Lessons from a minibinder designed against FliT

The target was FliT, a flagellar protein from Clostridium chromiireducens. Its binding site was an extended, mostly helical surface with hydrophobic patches among charged side chains. The starting design, a 77-residue minibinder, lay against it mainly through its second helix. No experiments were used; all structures and binding effects here are computational predictions.

Target sequence: MNEKLKSYLEDFKKCTIEMIEDLEKDDLDNFEAGLNRRQQIIEKISELNFDKNEFKEICKQLDVETFDNELNKRTKDEKDKLRQKILNLKKSQSANTVYQSNTNKINIFSKKV

Starting binder sequence: SRRYREVKRRARERRAELRRAGKPLEALEVRLIFLVYAAIHTESEFRRRNAGDDPAEEEAIERFGERVLAEIDEVGR

Co-folded model of the target and the binder:
């Protein structure tokens, strides 16, 4: 029983590490498959009998929280980077439009998006 | 959970809408918004296993899902 719990928690940690690697490779399909595998592992753990303190101790020994925090931070960072890229492209398009109008010498032009 | 499935479904639909509109970067943004939510939701389930029910956390996750739905709808507008 305790060995089964430890085995599942090791699988959970391994999956989290692989998902971090998937983000680094821009492999969102495999990242999303990792989310599904983590969910399945959680469900299998729920079928076991174990002491709550044993669960906490194994998670501490394996450093599960550290990798979960890393995963969440990296995923959020990727989202924020993409949002910034989109915003910067919109600003460049707006600035380019204004620049083109000003170089035409006759037109006063401002584009709002 | 019911909210989780709703967010997943809406993200899939919105991505398809944005791809049809010729906005592939925005479709990718919707995907990442969902993946952030999904990772946090899975972690909340994991913590609930350890600590038992926490109504304040459950409410916070529910409200987060509502904000995520709104954020998904706003992408590309």
């Amino acid at each position: 029983m305790n060995e089964k719990l430890k085995s599942y928690l090791e699988d959970f940690k391994k999956c989290t590490i692989e998902m971090i690697e998937d983000l680094e490779k821009d492999d969102l399909d495999n990242f999303e498959a990792g989310l599904n595998r983590r969910q399945q592992i959680i469900e299998k753990i729920s079928e076991l009998n174990f002491d709550k303190n044993e669960f906490k101790e194994i998670c501490k020994q394996l450093d599960v929280e550290t990798f979960d925090n890393e995963l969440n931070k990296r995923t959020k960072d990727e989202k924020d980077k993409l949002r910034q890229k989109i915003l910067n492209l919109k600003k460049s398009q707006s600035a380019n439009t204004v620049y083109q109008s000003n170089t035409n010498k006759i037109n006063i032009f401002s584009k709002k998006v | 959970s019911r909210r989780y499935r709703e967010v997943k479904r809406r993200a899939r639909e919105r991505r398809a809408e944005l791809r049809r509109a010729g906005k592939p970067l925005e479709a990718l943004e919707v995907r990442l918004i969902f993946l952030v939510y999904a990772a946090i939701h899975t972690e909340s389930e994991f913590r609930r296993r350890n600590a038992g029910d926490d109504p304040a956390e459950e409410e916070a996750i529910e409200r987060f899902g509502e904000r995520v739905l709104a954020e998904i709808d706003e992408v590309g507008r």

Each variant was made from the best design so far, called the template, and compared with it. Mutations always refer to the binder.

1. E29->P and L32->F were introduced together. Binder E29 had rested on target L82 and I86 and formed a salt bridge with R83, while binder L32 had touched target L28, K79 and L82. Compared with the template, this binder showed a large loss of predicted affinity. No reliable pose emerged. Proline lacks a backbone NH and may have distorted the helix, though the phenylalanine could also have contributed.

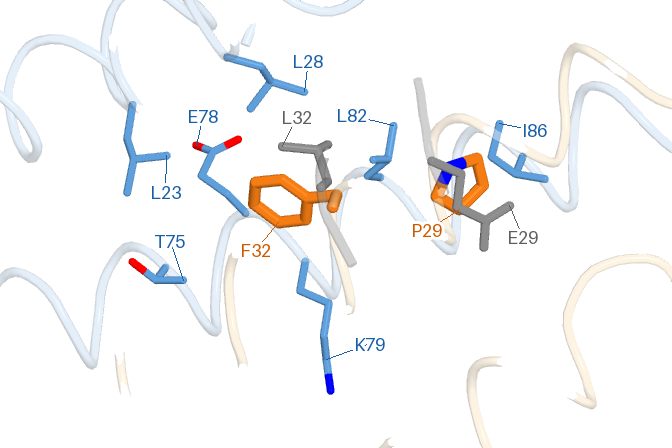
E29->P and L32->F near target L28, K79, L82 and I86, with old side chains gray, new ones orange and target residues blue. Throughout, dashed lines are the polar contacts of just the one model drawn; the discussion ignores those that don't recur across predictions.

2. E26->D accompanied E43->K. Binder E26 had grazed target I86 and K90; binder E43 had hydrogen-bonded to target N72 and sat against the like-charged D68. Introduced into the binder, the pair sharply compromised predicted affinity. D26 held no stable contact, K43 only brushed target N72, and the pose shifted, breaking the salt bridge to target R83. A charge reversal that looked attractive had produced no pairing with target D68.

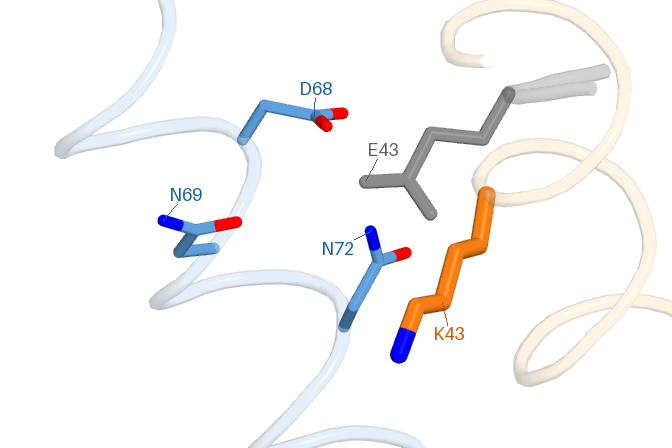
E43->K beside target D68, N69 and N72.

3. L35->M was paired with E45->Q. Binder L35 had packed against target L28, F31 and E32, and binder E45 had hardly reached target Q39. This variant's predicted engagement with the target remained about steady, and the template was kept. M35 preserved the leucine's contacts and added target T75, while Q45 hydrogen-bonded to target Q39 and touched I42. Flexible, nonpolar methionine seemed a workable substitute for leucine, but the extra contacts brought no evident benefit.

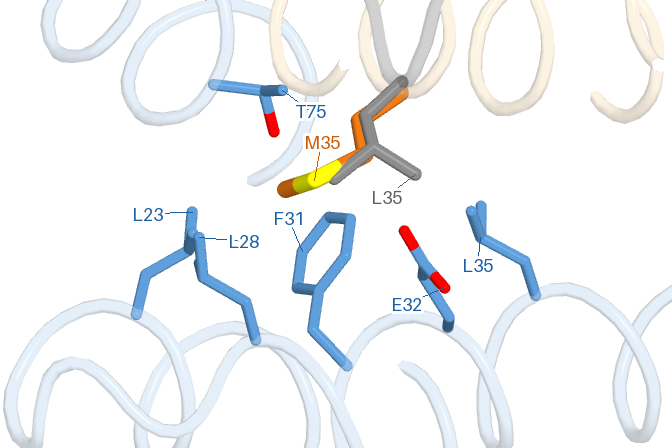
L35->M among target L28, F31, E32 and T75.

4. E29->W and E45->Y replaced the glutamates that bridged to target R83 and skimmed target Q39, respectively. Relative to the template, the binder carrying them lost much of its predicted affinity. W29 lay on target R83 and I86, Y45 reached target I42, and the pose moved, pulling binder I33 off target K79. Tryptophan cannot form a salt bridge, and either ring may have been too bulky for the original fit.

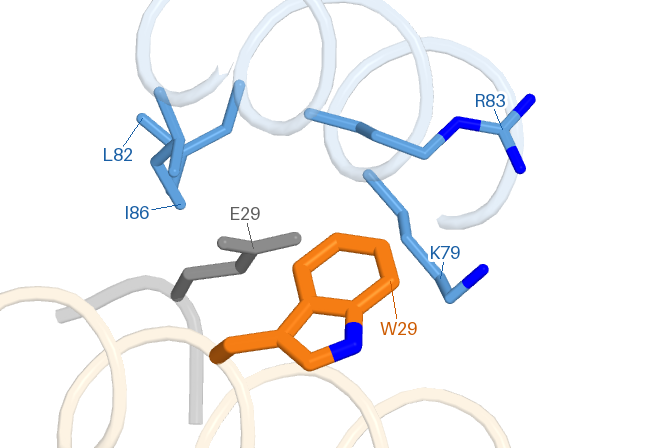
E29->W beside target L82, R83 and I86.

5. R31->Y came with R49->K. Binder R31 had touched target L28 and formed salt bridges with D29 and E32; binder R49 had only glanced off target S46 and K52. These mutations lowered the expected affinity. Y31 still touched target L28 and hydrogen-bonded to E32, while K49 gained a hydrogen bond to target S46 and packing on F55. Those bonds probably could not compensate for losing a positive charge beside the target's acidic pair.

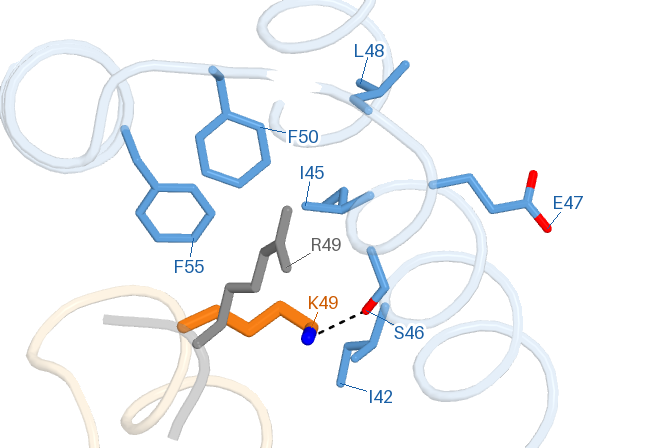
R49->K near target I42, S46 and F55.

6. E29->K was combined with F34->E. Binder E29 had been the partner of target R83, and binder F34 had made marginal contact with target E32. The variant's predicted engagement faded severely, and no trustworthy pose was found. Each mutation put a charge near a like charge on the target, so repulsion at either position was a plausible cause.

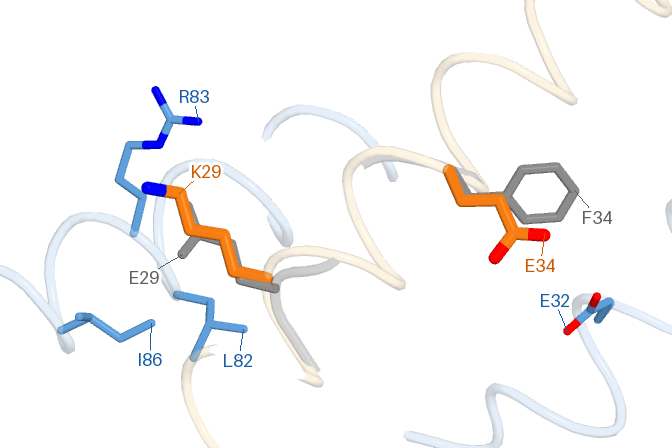
E29->K and F34->E laid onto the template's pose, near target E32, L82, R83 and I86.

7. L28->Y and L35->Q replaced binder leucines that had packed on target L82 and on target L28, F31 and E32, respectively. In comparison to the template, this binder showed a steep fall in predicted affinity. It could not be placed with confidence. Tyrosine may have crowded its site, or polar glutamine may have suited the largely hydrophobic patch poorly.

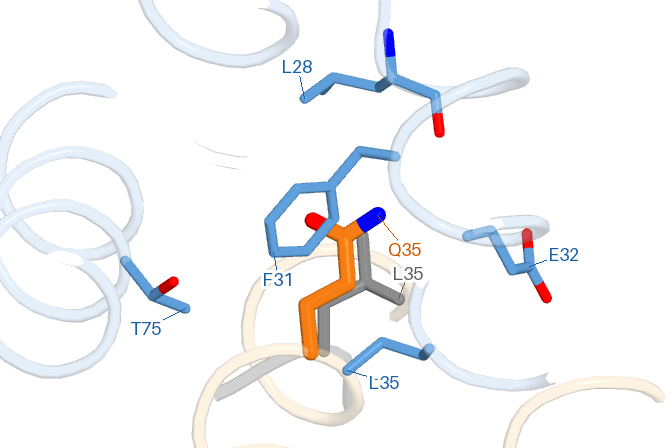
L35->Q among target L28, F31, E32 and L35.

8. E43->Y was joined by E45->L. Binder E43 had lain against target D68 and hydrogen-bonded to N72, while binder E45 had scarcely met target Q39. Together the mutations improved predicted affinity, and this variant became the template. Y43 packed on target F12 and D68, whereas L45 only brushed target Q39 and I42. Trading a repulsive charge for aromatic packing was a likely reason, although the leucine, a good helix former, may have shared the credit.

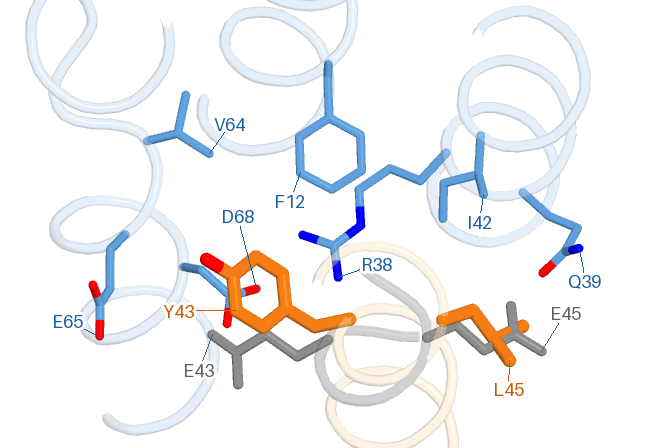
E43->Y and E45->L near target F12, Q39, I42 and D68.

9. I40->L and Y43->R were tested next. Binder I40 had lightly touched target N72, and binder Y43 had rested on target F12 and D68. Predicted engagement held roughly level, so the template stayed. L40 packed on target N72 and made a backbone hydrogen bond to it. R43 left target F12 but formed a salt bridge with D68 and a hydrogen bond to N69. These gains apparently balanced the lost ring, suggesting that positive charge alone had not caused the loss in variant 2.

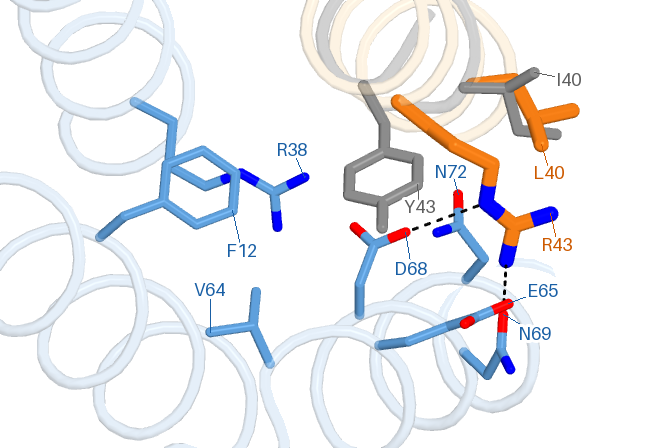
I40->L and Y43->R near target F12, D68, N69 and N72.

10. I33->A was made alongside A39->F. Binder I33 had leaned on target K79, and the backbone of binder A39 had hydrogen-bonded to target R38. Against the template, the binder carrying both showed a large drop in computed affinity. A33 kept no lasting contact, while F39 pressed on target L35, L71, N72 and T75. Contacts with target L82 and I86 were rearranged, suggesting that the ring had wedged the helix aside or that the alanine gave too little support.

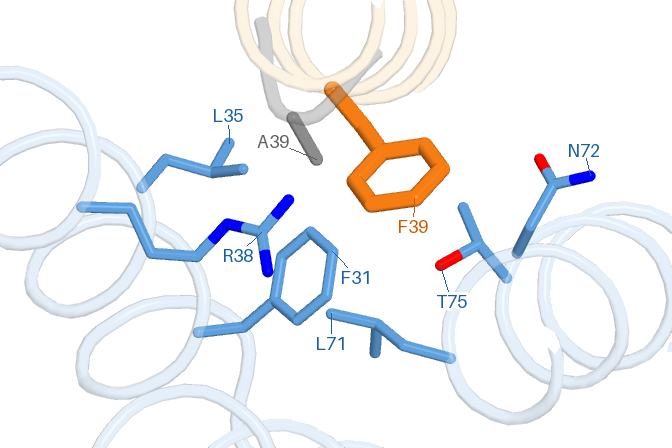
A39->F among target L35, R38, L71, N72 and T75.

11. R31->M and L32->F altered neighboring positions. Binder R31 had paired with target D29 and E32, and binder L32 had packed on target L28, E78, K79 and L82. Once introduced, the mutations greatly weakened predicted affinity. F32 retained the leucine's partners, but M31 touched only target L28. The missing salt bridges were the more visible explanation, though strain from the larger ring could not be excluded.

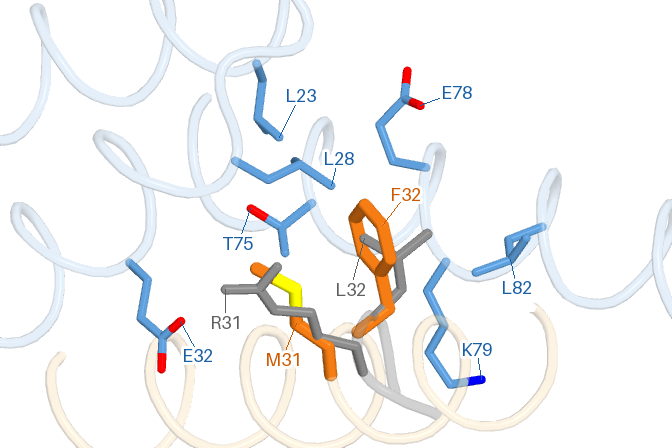
R31->M and L32->F near target L28, E32, K79 and L82.

12. L25->Y was coupled with F46->V. Binder L25 had touched target I86, while binder F46 had filled a hydrophobic pocket of target L9, F12, I42, F55, C59 and V64. The variant's engagement was predicted to fade. Y25 additionally reached target L89 and I106, but V46 kept only target F12, I42 and F55. Valine, short and a poor helix former, probably left the pocket underfilled.

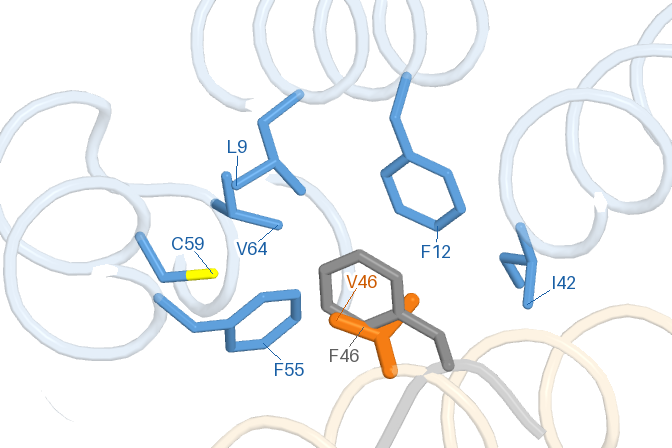
F46->V among target L9, F12, I42, F55, C59 and V64.

13. R31->Y returned, now with L35->F. Binder R31 had bridged to target D29 and E32, and binder L35 had rested on target L28, F31 and E32. Compared with the template, this binder lost predicted affinity. F35 kept those partners and added target L35, whereas Y31 contacted only target E32, with a hydrogen bond. As in variant 5, neutral tyrosine seemed an inadequate replacement for arginine, although the effect of F35 was not isolated.

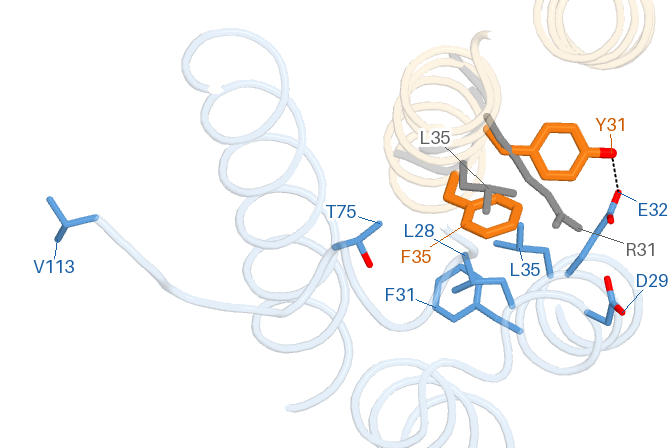
R31->Y and L35->F near target L28, D29, F31, E32 and L35.

14. E29->R and R31->N changed the binder residues facing target R83 and the acidic target pair D29 and E32, respectively. The mutations compromised the modelled affinity. R29 still packed on target L82, R83 and I86 but brought its positive charge close to R83, and N31 barely reached target E32. Packing was apparently not enough without complementary charges.

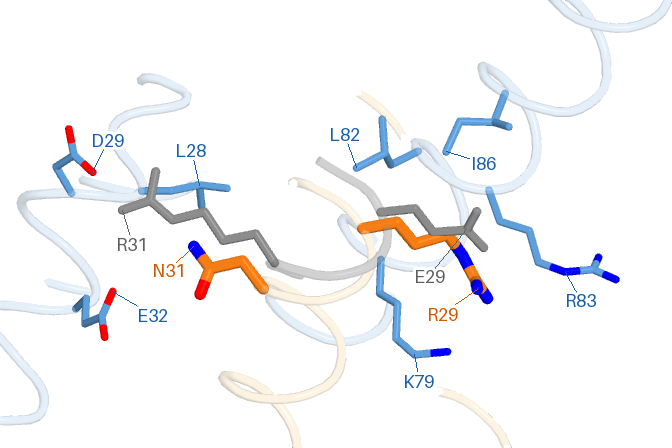
E29->R and R31->N near target D29, E32, L82, R83 and I86.

15. T42->L was combined with R49->W. Binder T42 had skimmed target L35, R38, Q39 and I42, and binder R49 had lain on target S46 and F55. The variant's predicted engagement fell away sharply. L42 packed on target R38, Q39 and I42, and W49 spread over target I42, I45, S46 and F55. Farther along the helix, binder E26 lost target I86 and binder E29 lost target L82, but the contacts did not explain so large a decline.

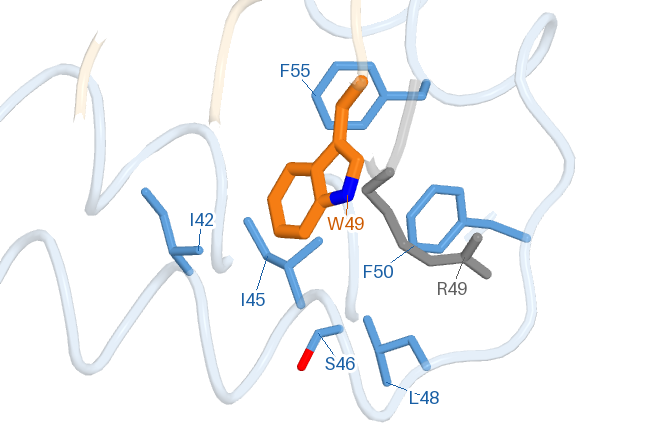
R49->W near target I42, I45, S46 and F55.

16. R31->V accompanied L35->M. Binder R31 had held target D29 and E32, while binder L35 had touched target L28, F31 and E32. Relative to the template, the binder carrying this pair showed a heavy loss of predicted affinity. M35 kept those contacts and added target L35, but V31 had no steady partner. Since methionine had been tolerated in variant 3, the loss of arginine was the likelier cause.

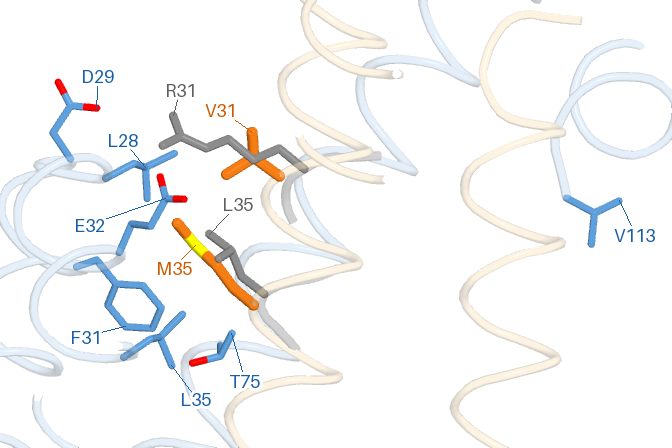
R31->V and L35->M near target L28, D29, F31 and E32.

17. F46->L was paired with N50->F. Binder F46 had occupied the pocket around target L9, F12, I42 and F55, and binder N50 had touched target F55 and K56. Introduced together, they raised predicted affinity, and the variant became the template. L46 gave up target C59 and V64 but, unlike valine, still reached L9. Binder F50 packed on target I42, I45, S46, F50 and F55. The new ring probably buried more hydrophobic surface, perhaps with room provided by the smaller leucine.

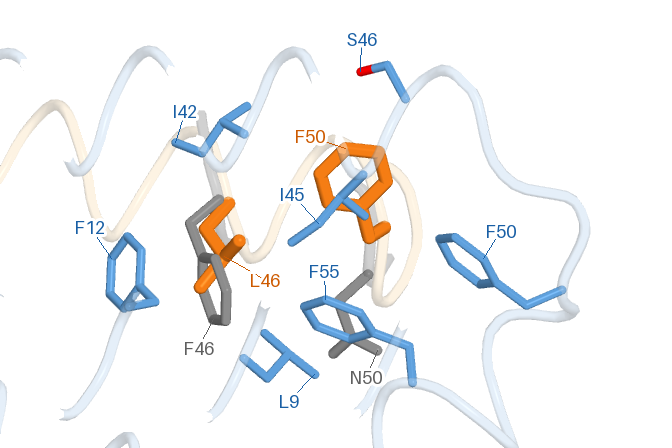
F46->L and N50->F among target L9, F12, I42, I45, F50 and F55.

Variant 17 was the best design overall, carrying E43->Y, E45->L, F46->L and N50->F. Its interface was modelled with confidence, and its predicted binding was far better than that of the starting design.

Final binder sequence: SRRYREVKRRARERRAELRRAGKPLEALEVRLIFLVYAAIHTYSLLRRRFAGDDPAEEEAIERFGERVLAEIDEVGR

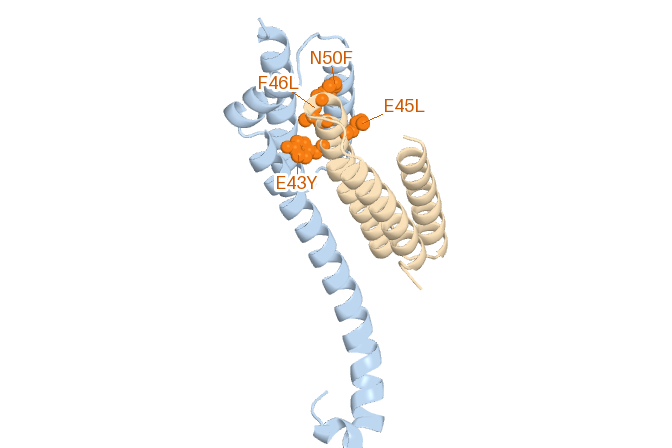
The final complex, with the target pale blue, the binder pale orange and side chains that differ from the start as orange spheres.

For this target, the predictions favored a helix with matched charges at one end and hydrophobic packing at the other, though paired mutations left individual contributions uncertain. At the charged end, they favored glutamate at binder position 29 for target R83 and arginine at binder position 31 for target D29 and E32; every variant replacing either fared worse. Nearby, aliphatic side chains at binder positions 25, 28, 32, 33 and 36 covered target T75, K79, L82 and I86, and binder position 35 accepted leucine or methionine against target F31.

Toward the other end, they favored tyrosine at binder position 43 together with leucine at 45, and arginine at 43 did about as well alongside leucine at 40. Leucine at binder position 46 with phenylalanine at 50 best suited the hydrophobic region around target F12, I42 and F55. The predictions argued against proline within the helix, like charges facing each other, a side chain as short as valine at binder position 46, and added bulk at binder positions 28, 32, 39, 42 and 49, even where it created new contacts.